# Nanobody side chains against a DUF971 protein

The target is a DUF971 domain-containing protein from Balneolaceae.

Target sequence: MEPSTTPAGLEIDNENQKMLIEWGDGHLSVYPLYGLRKNCPCVVCRGGHSQMNKFEPEAFFEKDPARMEITSVKQIGNHALQITWHDGHDTGMYRWSTLRELDPENHKELDQ

Starting nanobody, numbered sequentially along the chain: EVQLVESGGGLVQAGGSLRLSCVASGITLSNNQLAWYRQPPGNERDWVATIYEKYTFYADSVKGRFTVSRDNAKNTLYLQMNSLEPEDTATYYCWDYDNKIWGQGTLVTVSS

Backbone model:
């Protein structure tokens, strides 16, 4: 059965530095905020148009991450989430499918 | 041996309530991602509810009627089911996502 990319619930917890997505298949993804910021999909954060699909999932396992804060989120159509960070950065459109693929559980081998 | 054992199922009239329990042995449930699923007769297993730390998530079909909780001292996951409807008839399973194990199921039958 393929992983669902339909969100059923979303929680932002700035205090504990994580964002949680419950998917329609019952899987829960837990994202450290530092990793979300480092994997912002916008062209500037990726390093150019040729780098738009080159993510750094190891950032979810950073041992002493800088604190990040989300000030708001906005659903873009039915396919993406726009995150506004406390520094005003808001140019990344996180597709639900990208978020499901970036789930730290899919990259546990990177936790060193 | 490691196992999850559900109990509390039975026959109840529509509008009634039941409380399901899932007792773990051989593993500790505290802080794990835990879920309830249900399998209606002749259908696939559907996600019902998830608990992780302080966070809870519910399928739309049960929001406001079902409450998931756990008692770490008793190593037990609970599902409180209120305002039961015939469509809630199913075998209910607990799932520990961290250890990748299912319970054996407990049958809930809701009569009209």

The structures and effects on binding described here are a prediction model's informed guesses, and none has been measured.

## CDR3 and CDR2 on the target's strands

The first mutant is Y97R, in the nanobody's CDR3, where the tyrosine rests against target H27 and hydrogen-bonds to it. Predicted binding is essentially unchanged. Arginine keeps the hydrogen bond but gives up the packing, which suggests that the ring is dispensable here. The starting design remains the incumbent, the best so far and the base for the next change.

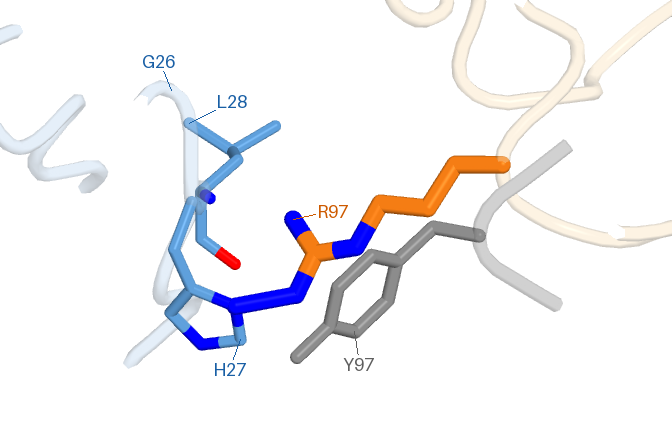
Y97R beside target G26, H27 and L28, with the old side chain in gray, the new one in orange and target residues in blue. Each close-up shows one of several predicted models, with close polar atoms joined by dashes; some don't hold up in repeat predictions, and the text doesn't count them.

K54Y changes a CDR2 lysine that forms a salt bridge with target D13. Predicted binding is weaker. The tyrosine hydrogen-bonds to target D13 and N16, but these neutral contacts apparently fall short of what lysine offers beside an acidic residue. K54 stays.

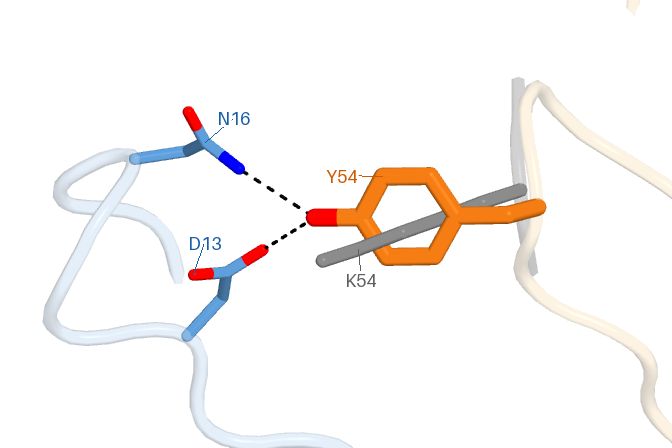
K54Y with target D13 and N16.

Also in CDR2, T50 hydrogen-bonds to target E22 and lies against both E22 and L28. The change T50Q is predicted to be very damaging, and the model cannot place the mutant reliably. Glutamine can form hydrogen bonds too, but it may be too long for a space that suits compact threonine.

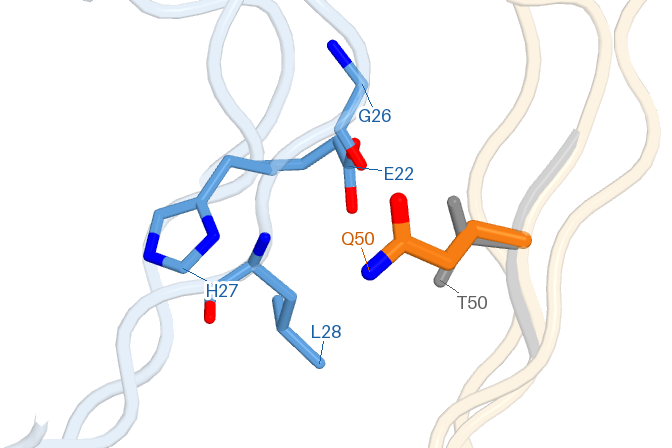
T50Q overlaid on the earlier design's pose, with target E22, G26, H27 and L28.

Y55H alters a CDR2 tyrosine that spreads across target E11, D13, K18 and L20 and hydrogen-bonds to D13. It is predicted to be tolerated, with no clear gain, so the incumbent stands.

The pose shifts, however. The histidine hydrogen-bonds to target E22 and touches L28, while nanobody Q33, T50 and F57 gain contacts around target G26 and H27. Nanobody T50 loses its bond to E22, and framework W47 leaves A8 and E22. The new contacts seem to compensate for the old, so a level outcome need not mean an unchanged interface.

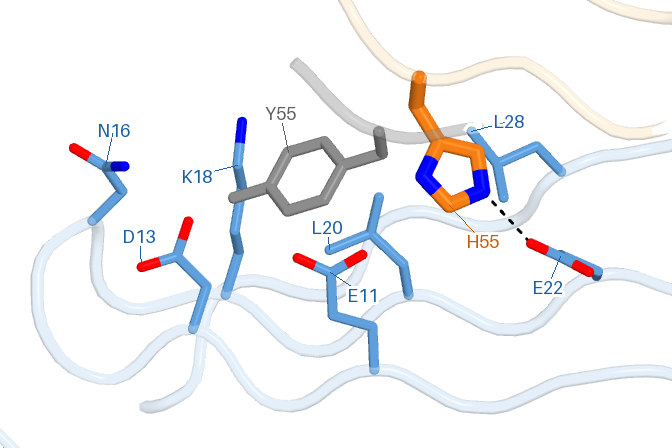
Y55H with target E11, D13, N16, K18, L20, E22 and L28.

F57H puts the same polar ring in place of a CDR2 phenylalanine that lies over target G9, E11, E22 and L28. Predicted binding is much weaker, and no dependable pose emerges. Glycine has no side chain, so it leaves a flat spot on a strand, and a broad nonpolar ring probably covers that spot better than histidine can.

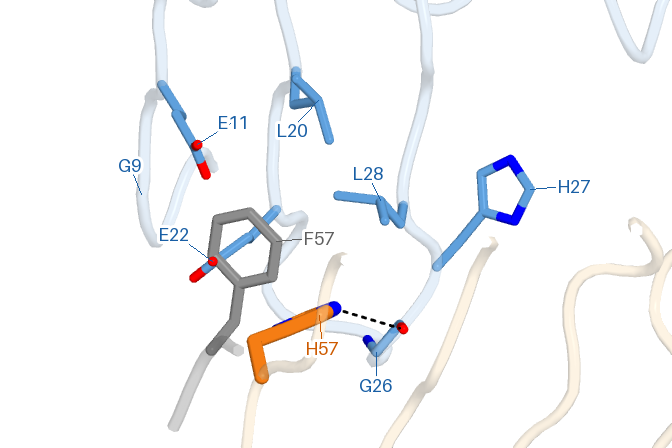
F57H with target G9, E11, L20, E22, G26, H27 and L28.

Y52, in CDR2, sits on a hydrophobic patch formed by target L20, L28 and V30. With Y52V, predicted binding is sharply reduced and the placement becomes uncertain. Valine is hydrophobic, but it likely lacks the shape and reach with which tyrosine spans the patch.

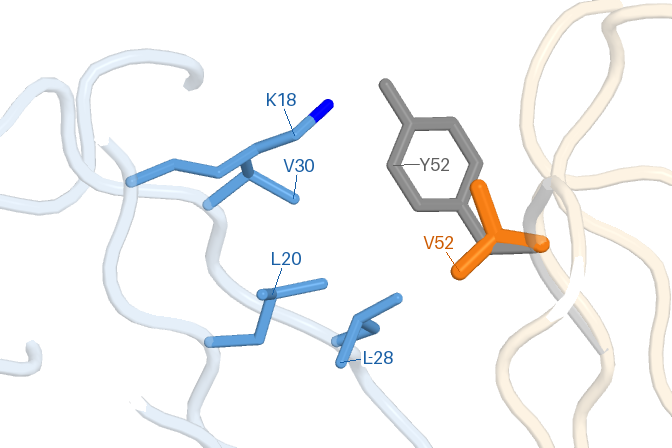
Y52V overlaid on the earlier design's pose, with target K18, L20, L28 and V30.

## CDR1 and the far side of CDR2

L34N changes a CDR1 leucine that has no consistent contact with the target. Predicted binding is stronger, and this mutant becomes the incumbent. The asparagine makes no lasting contact either, so the contacts do not explain the gain. This position usually faces a nanobody's core, and an indirect effect on the loops is possible.

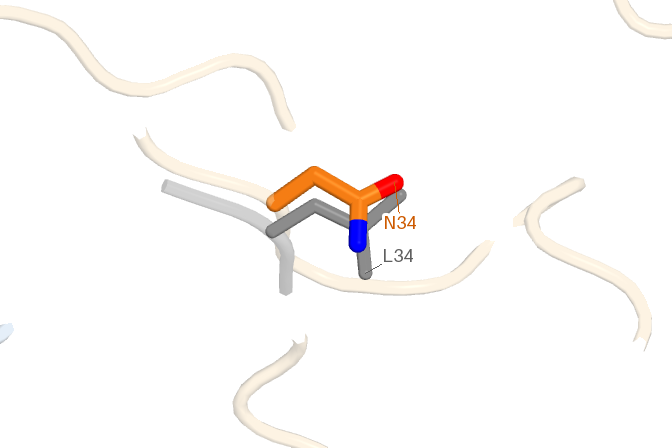
L34N, with no target residue near enough to be drawn.

With N34 in place, K54N replaces the lysine paired with target D13. Predicted binding is greatly reduced. The asparagine finds no regular partner, and nanobody W47 loses target A8, although nanobody Q33 and T50 gain hydrogen bonds to the backbone of L28 and G26, respectively. Short and uncharged, asparagine seems a poorer match for D13 than tyrosine, which at least reaches it.

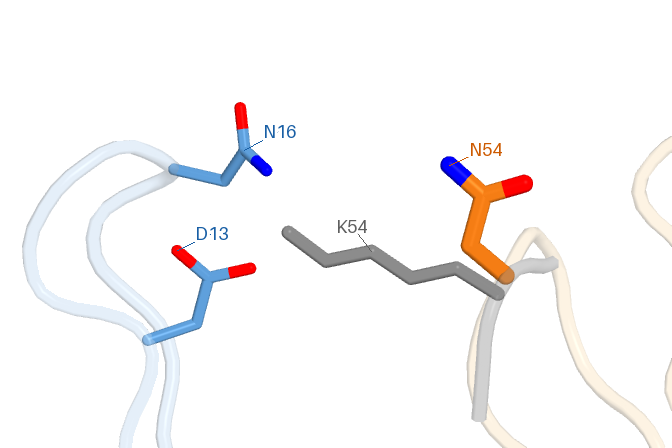
K54N with target D13 and N16.

Y55G removes the side chain that covers target E11, D13, K18 and L20. This is predicted to be highly damaging, and the model no longer settles on a pose. Glycine offers nothing to pack with and loosens the backbone, either of which could account for the loss.

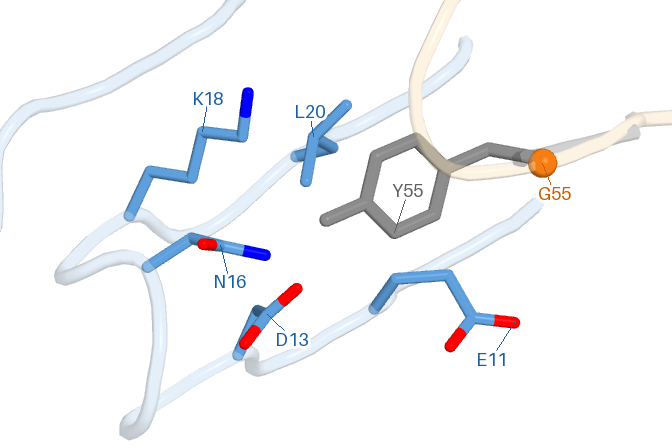
Y55G overlaid on the earlier design's pose, with target E11, D13, N16, K18 and L20.

F57L exchanges the ring over target G9, E11, E22 and L28 for a branched aliphatic side chain. Predicted binding is far weaker, with no trustworthy pose. Histidine offers a ring and leucine offers hydrophobicity, and the two results together suggest that this site needs both in one side chain.

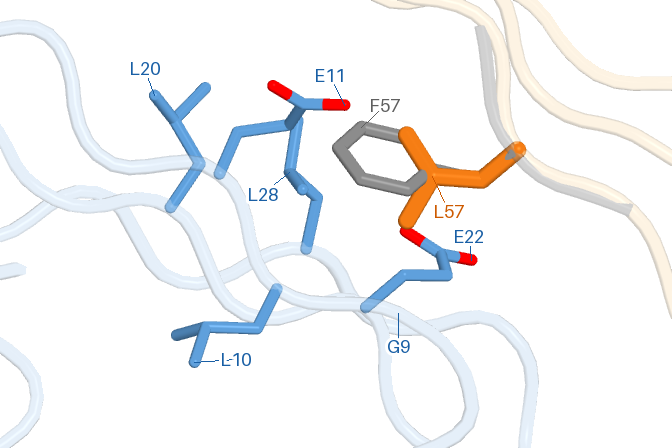
F57L overlaid on the earlier design's pose, with target G9, L10, E11, L20, E22 and L28.

Y55E puts an acid where the tyrosine meets target E11, D13, K18 and L20. Predicted binding is heavily reduced, and the complex is left ill defined. Glutamate could in principle pair with K18, but it would also face the acidic E11 and D13 and make a poor cover for L20.

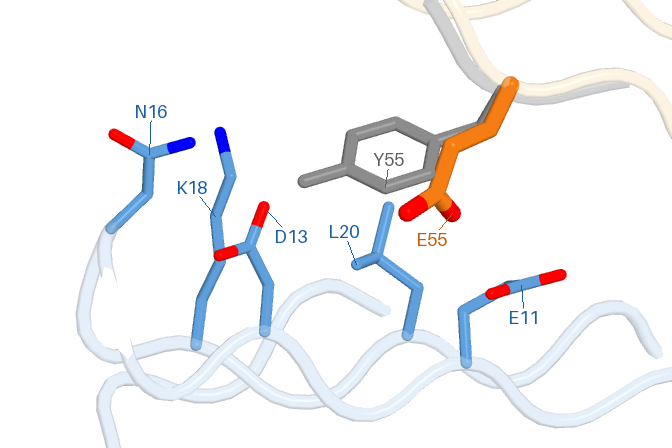
Y55E overlaid on the earlier design's pose, with target E11, D13, N16, K18 and L20.

Y58, at the end of CDR2, only grazes target A8. The change Y58K is predicted to be severely damaging and yields no reliable pose. So slight a contact does not explain this. The tyrosine may help support the nanobody's own structure next to F57.

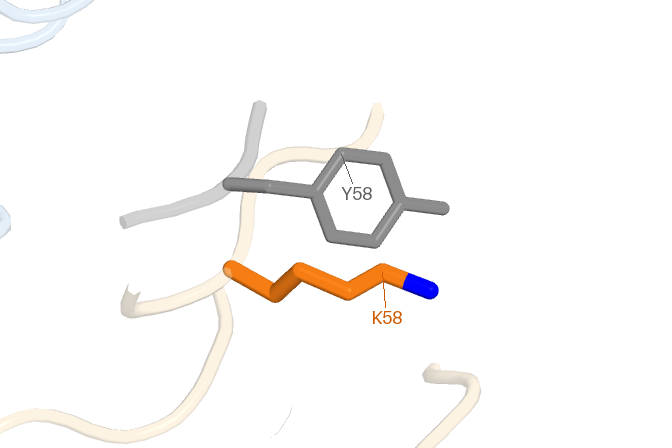
Y58K, with no target residue within drawing range.

## Around target L28 and L20

Q33G removes a CDR1 side chain that, in the incumbent, leans on target L28. Predicted binding is much stronger, and the new incumbent carries Q33G + L34N.

The glycine has no sustained contact of its own, but the interface rearranges. Framework Y37 hydrogen-bonds to the backbone of target G26, and nanobody Y52 hydrogen-bonds to K18. There are apparent costs too: nanobody K54 loses its salt bridge, Y55 leaves K18, and E53 comes close to the similarly charged target D13. Removing the glutamine may let the nanobody seat better overall, enough to outweigh all of this.

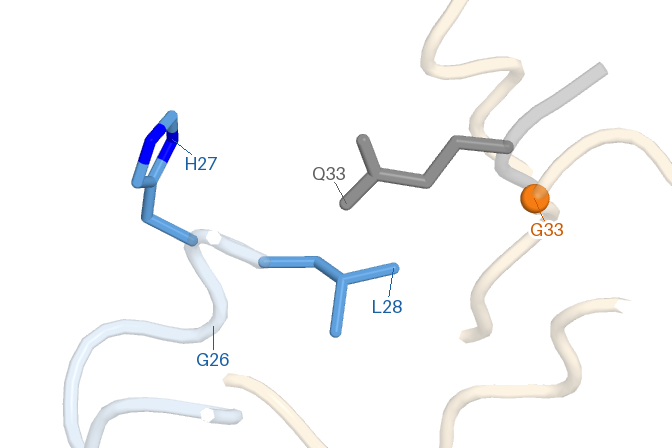
Q33G with target G26, H27 and L28.

Y52L replaces the tyrosine that now hydrogen-bonds to target K18 while covering L20, L28 and V30. Predicted binding is much weaker, and the model is unsure where the nanobody belongs. Leucine is larger than valine, but it too lacks the ring and the hydroxyl, so hydrophobicity alone appears insufficient.

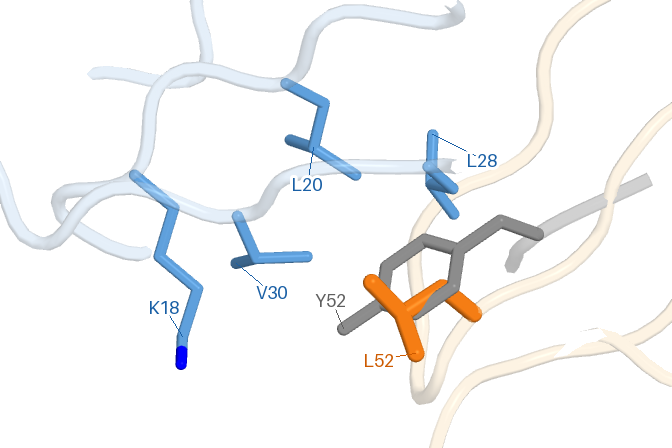
Y52L with target K18, L20, L28 and V30.

In the incumbent, Y55 lies against target E11, D13 and L20 and still hydrogen-bonds to D13. Under Y55K, predicted binding is drastically reduced and no convincing pose remains. Lysine might seem to complement the two acids, but target K18 and the nonpolar L20 are also nearby. With glutamate faring similarly, the site seems to dislike a charge of either sign.

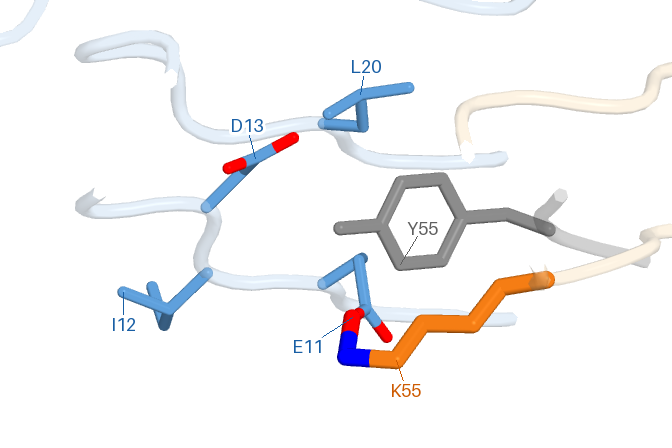
Y55K with target E11, I12, D13 and L20.

Y55I swaps the same tyrosine, with its contacts to target E11, D13 and L20, for a branched hydrocarbon. The change is predicted to be advantageous and joins Q33G + L34N in the incumbent.

Isoleucine nestles against target D13, N16, K18 and L20 without a hydrogen bond. Nanobody Y37 moves its hydrogen bond from target G26 to E22, W47 trades G26 for G9, T50 gains packing with L28, and Y52 loses its bond to K18. A compact, uncharged side chain probably fits well against L20 and the carbon portions of its polar neighbours.

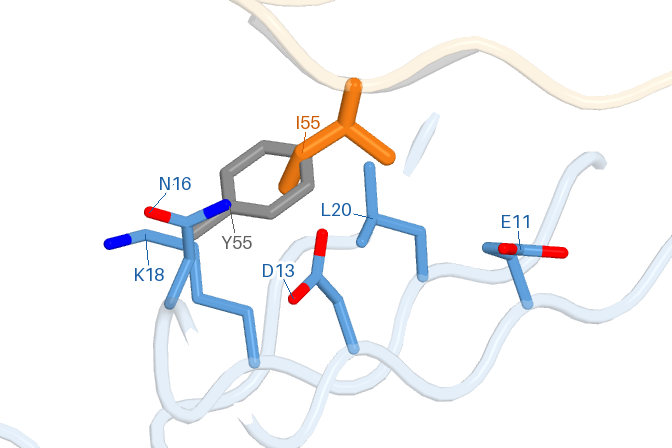
Y55I, with the old binder overlaid on the new pose, beside target E11, D13, N16, K18 and L20.

Y52F removes just the hydroxyl from a tyrosine now resting on target K18, L20, L28 and V30. It is predicted to be very damaging, and the pose becomes uncertain. The contacts do not explain this, since the incumbent shows no hydrogen bond from Y52 to the target. The hydroxyl may matter for solvation or for the loop's own shape. Y52 stays.

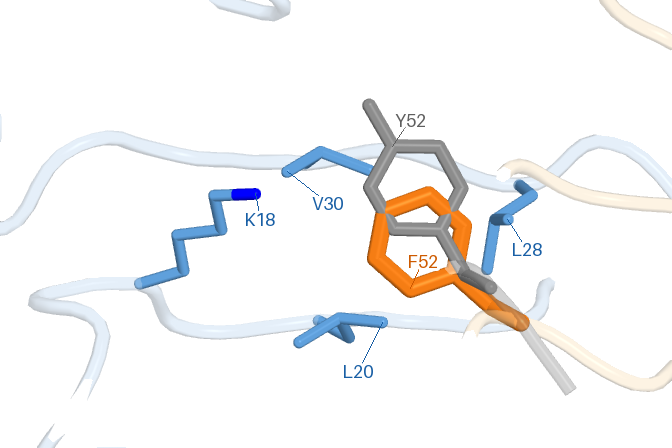
Y52F with target K18, L20, L28 and V30.

## The interface as a whole

The best design overall is Q33G + L34N + Y55I. Its predicted binding is far stronger than that of the starting nanobody, and the model is confident in its interface.

Final sequence: EVQLVESGGGLVQAGGSLRLSCVASGITLSNNGNAWYRQPPGNERDWVATIYEKITFYADSVKGRFTVSRDNAKNTLYLQMNSLEPEDTATYYCWDYDNKIWGQGTLVTVSS

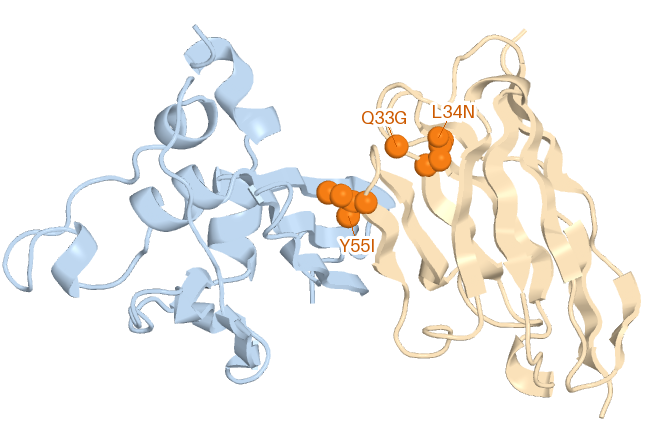
The final complex, with the target in pale blue, the nanobody in pale orange and the side chains that differ from the start as orange spheres.

The predictions favor a binder that covers the target's strands with closely fitting, uncharged side chains, chiefly from CDR2. They call for tyrosine at nanobody position 52, over target K18, L20, L28 and V30, where even phenylalanine is no substitute. Position 57 is best served by phenylalanine, which spans target G9, L10, E11, L20, E22 and L28. Position 55 favors isoleucine beside target L20, although tyrosine and histidine are workable in earlier backgrounds. Position 50 prefers compact threonine against target L28.

Around this core, nanobody W47 rests on target A8, G9 and E22. Nanobody Y37 and Y97 hydrogen-bond to E22, Y97 also lies along G26 to L28, and W95 bonds to the backbone of G26. Of these positions only 97 is varied here, and it accepts arginine in the starting design. In CDR1, the predictions favor glycine at 33 and asparagine at 34, though neither holds the target directly.

The changes the predictions warn against are a charge or glycine at 55, glutamine at 50, lysine at 58, and replacement of the rings at 52 and 57. They also favor keeping lysine at 54 over tyrosine or asparagine, although those comparisons precede Q33G and the final design does without that salt bridge.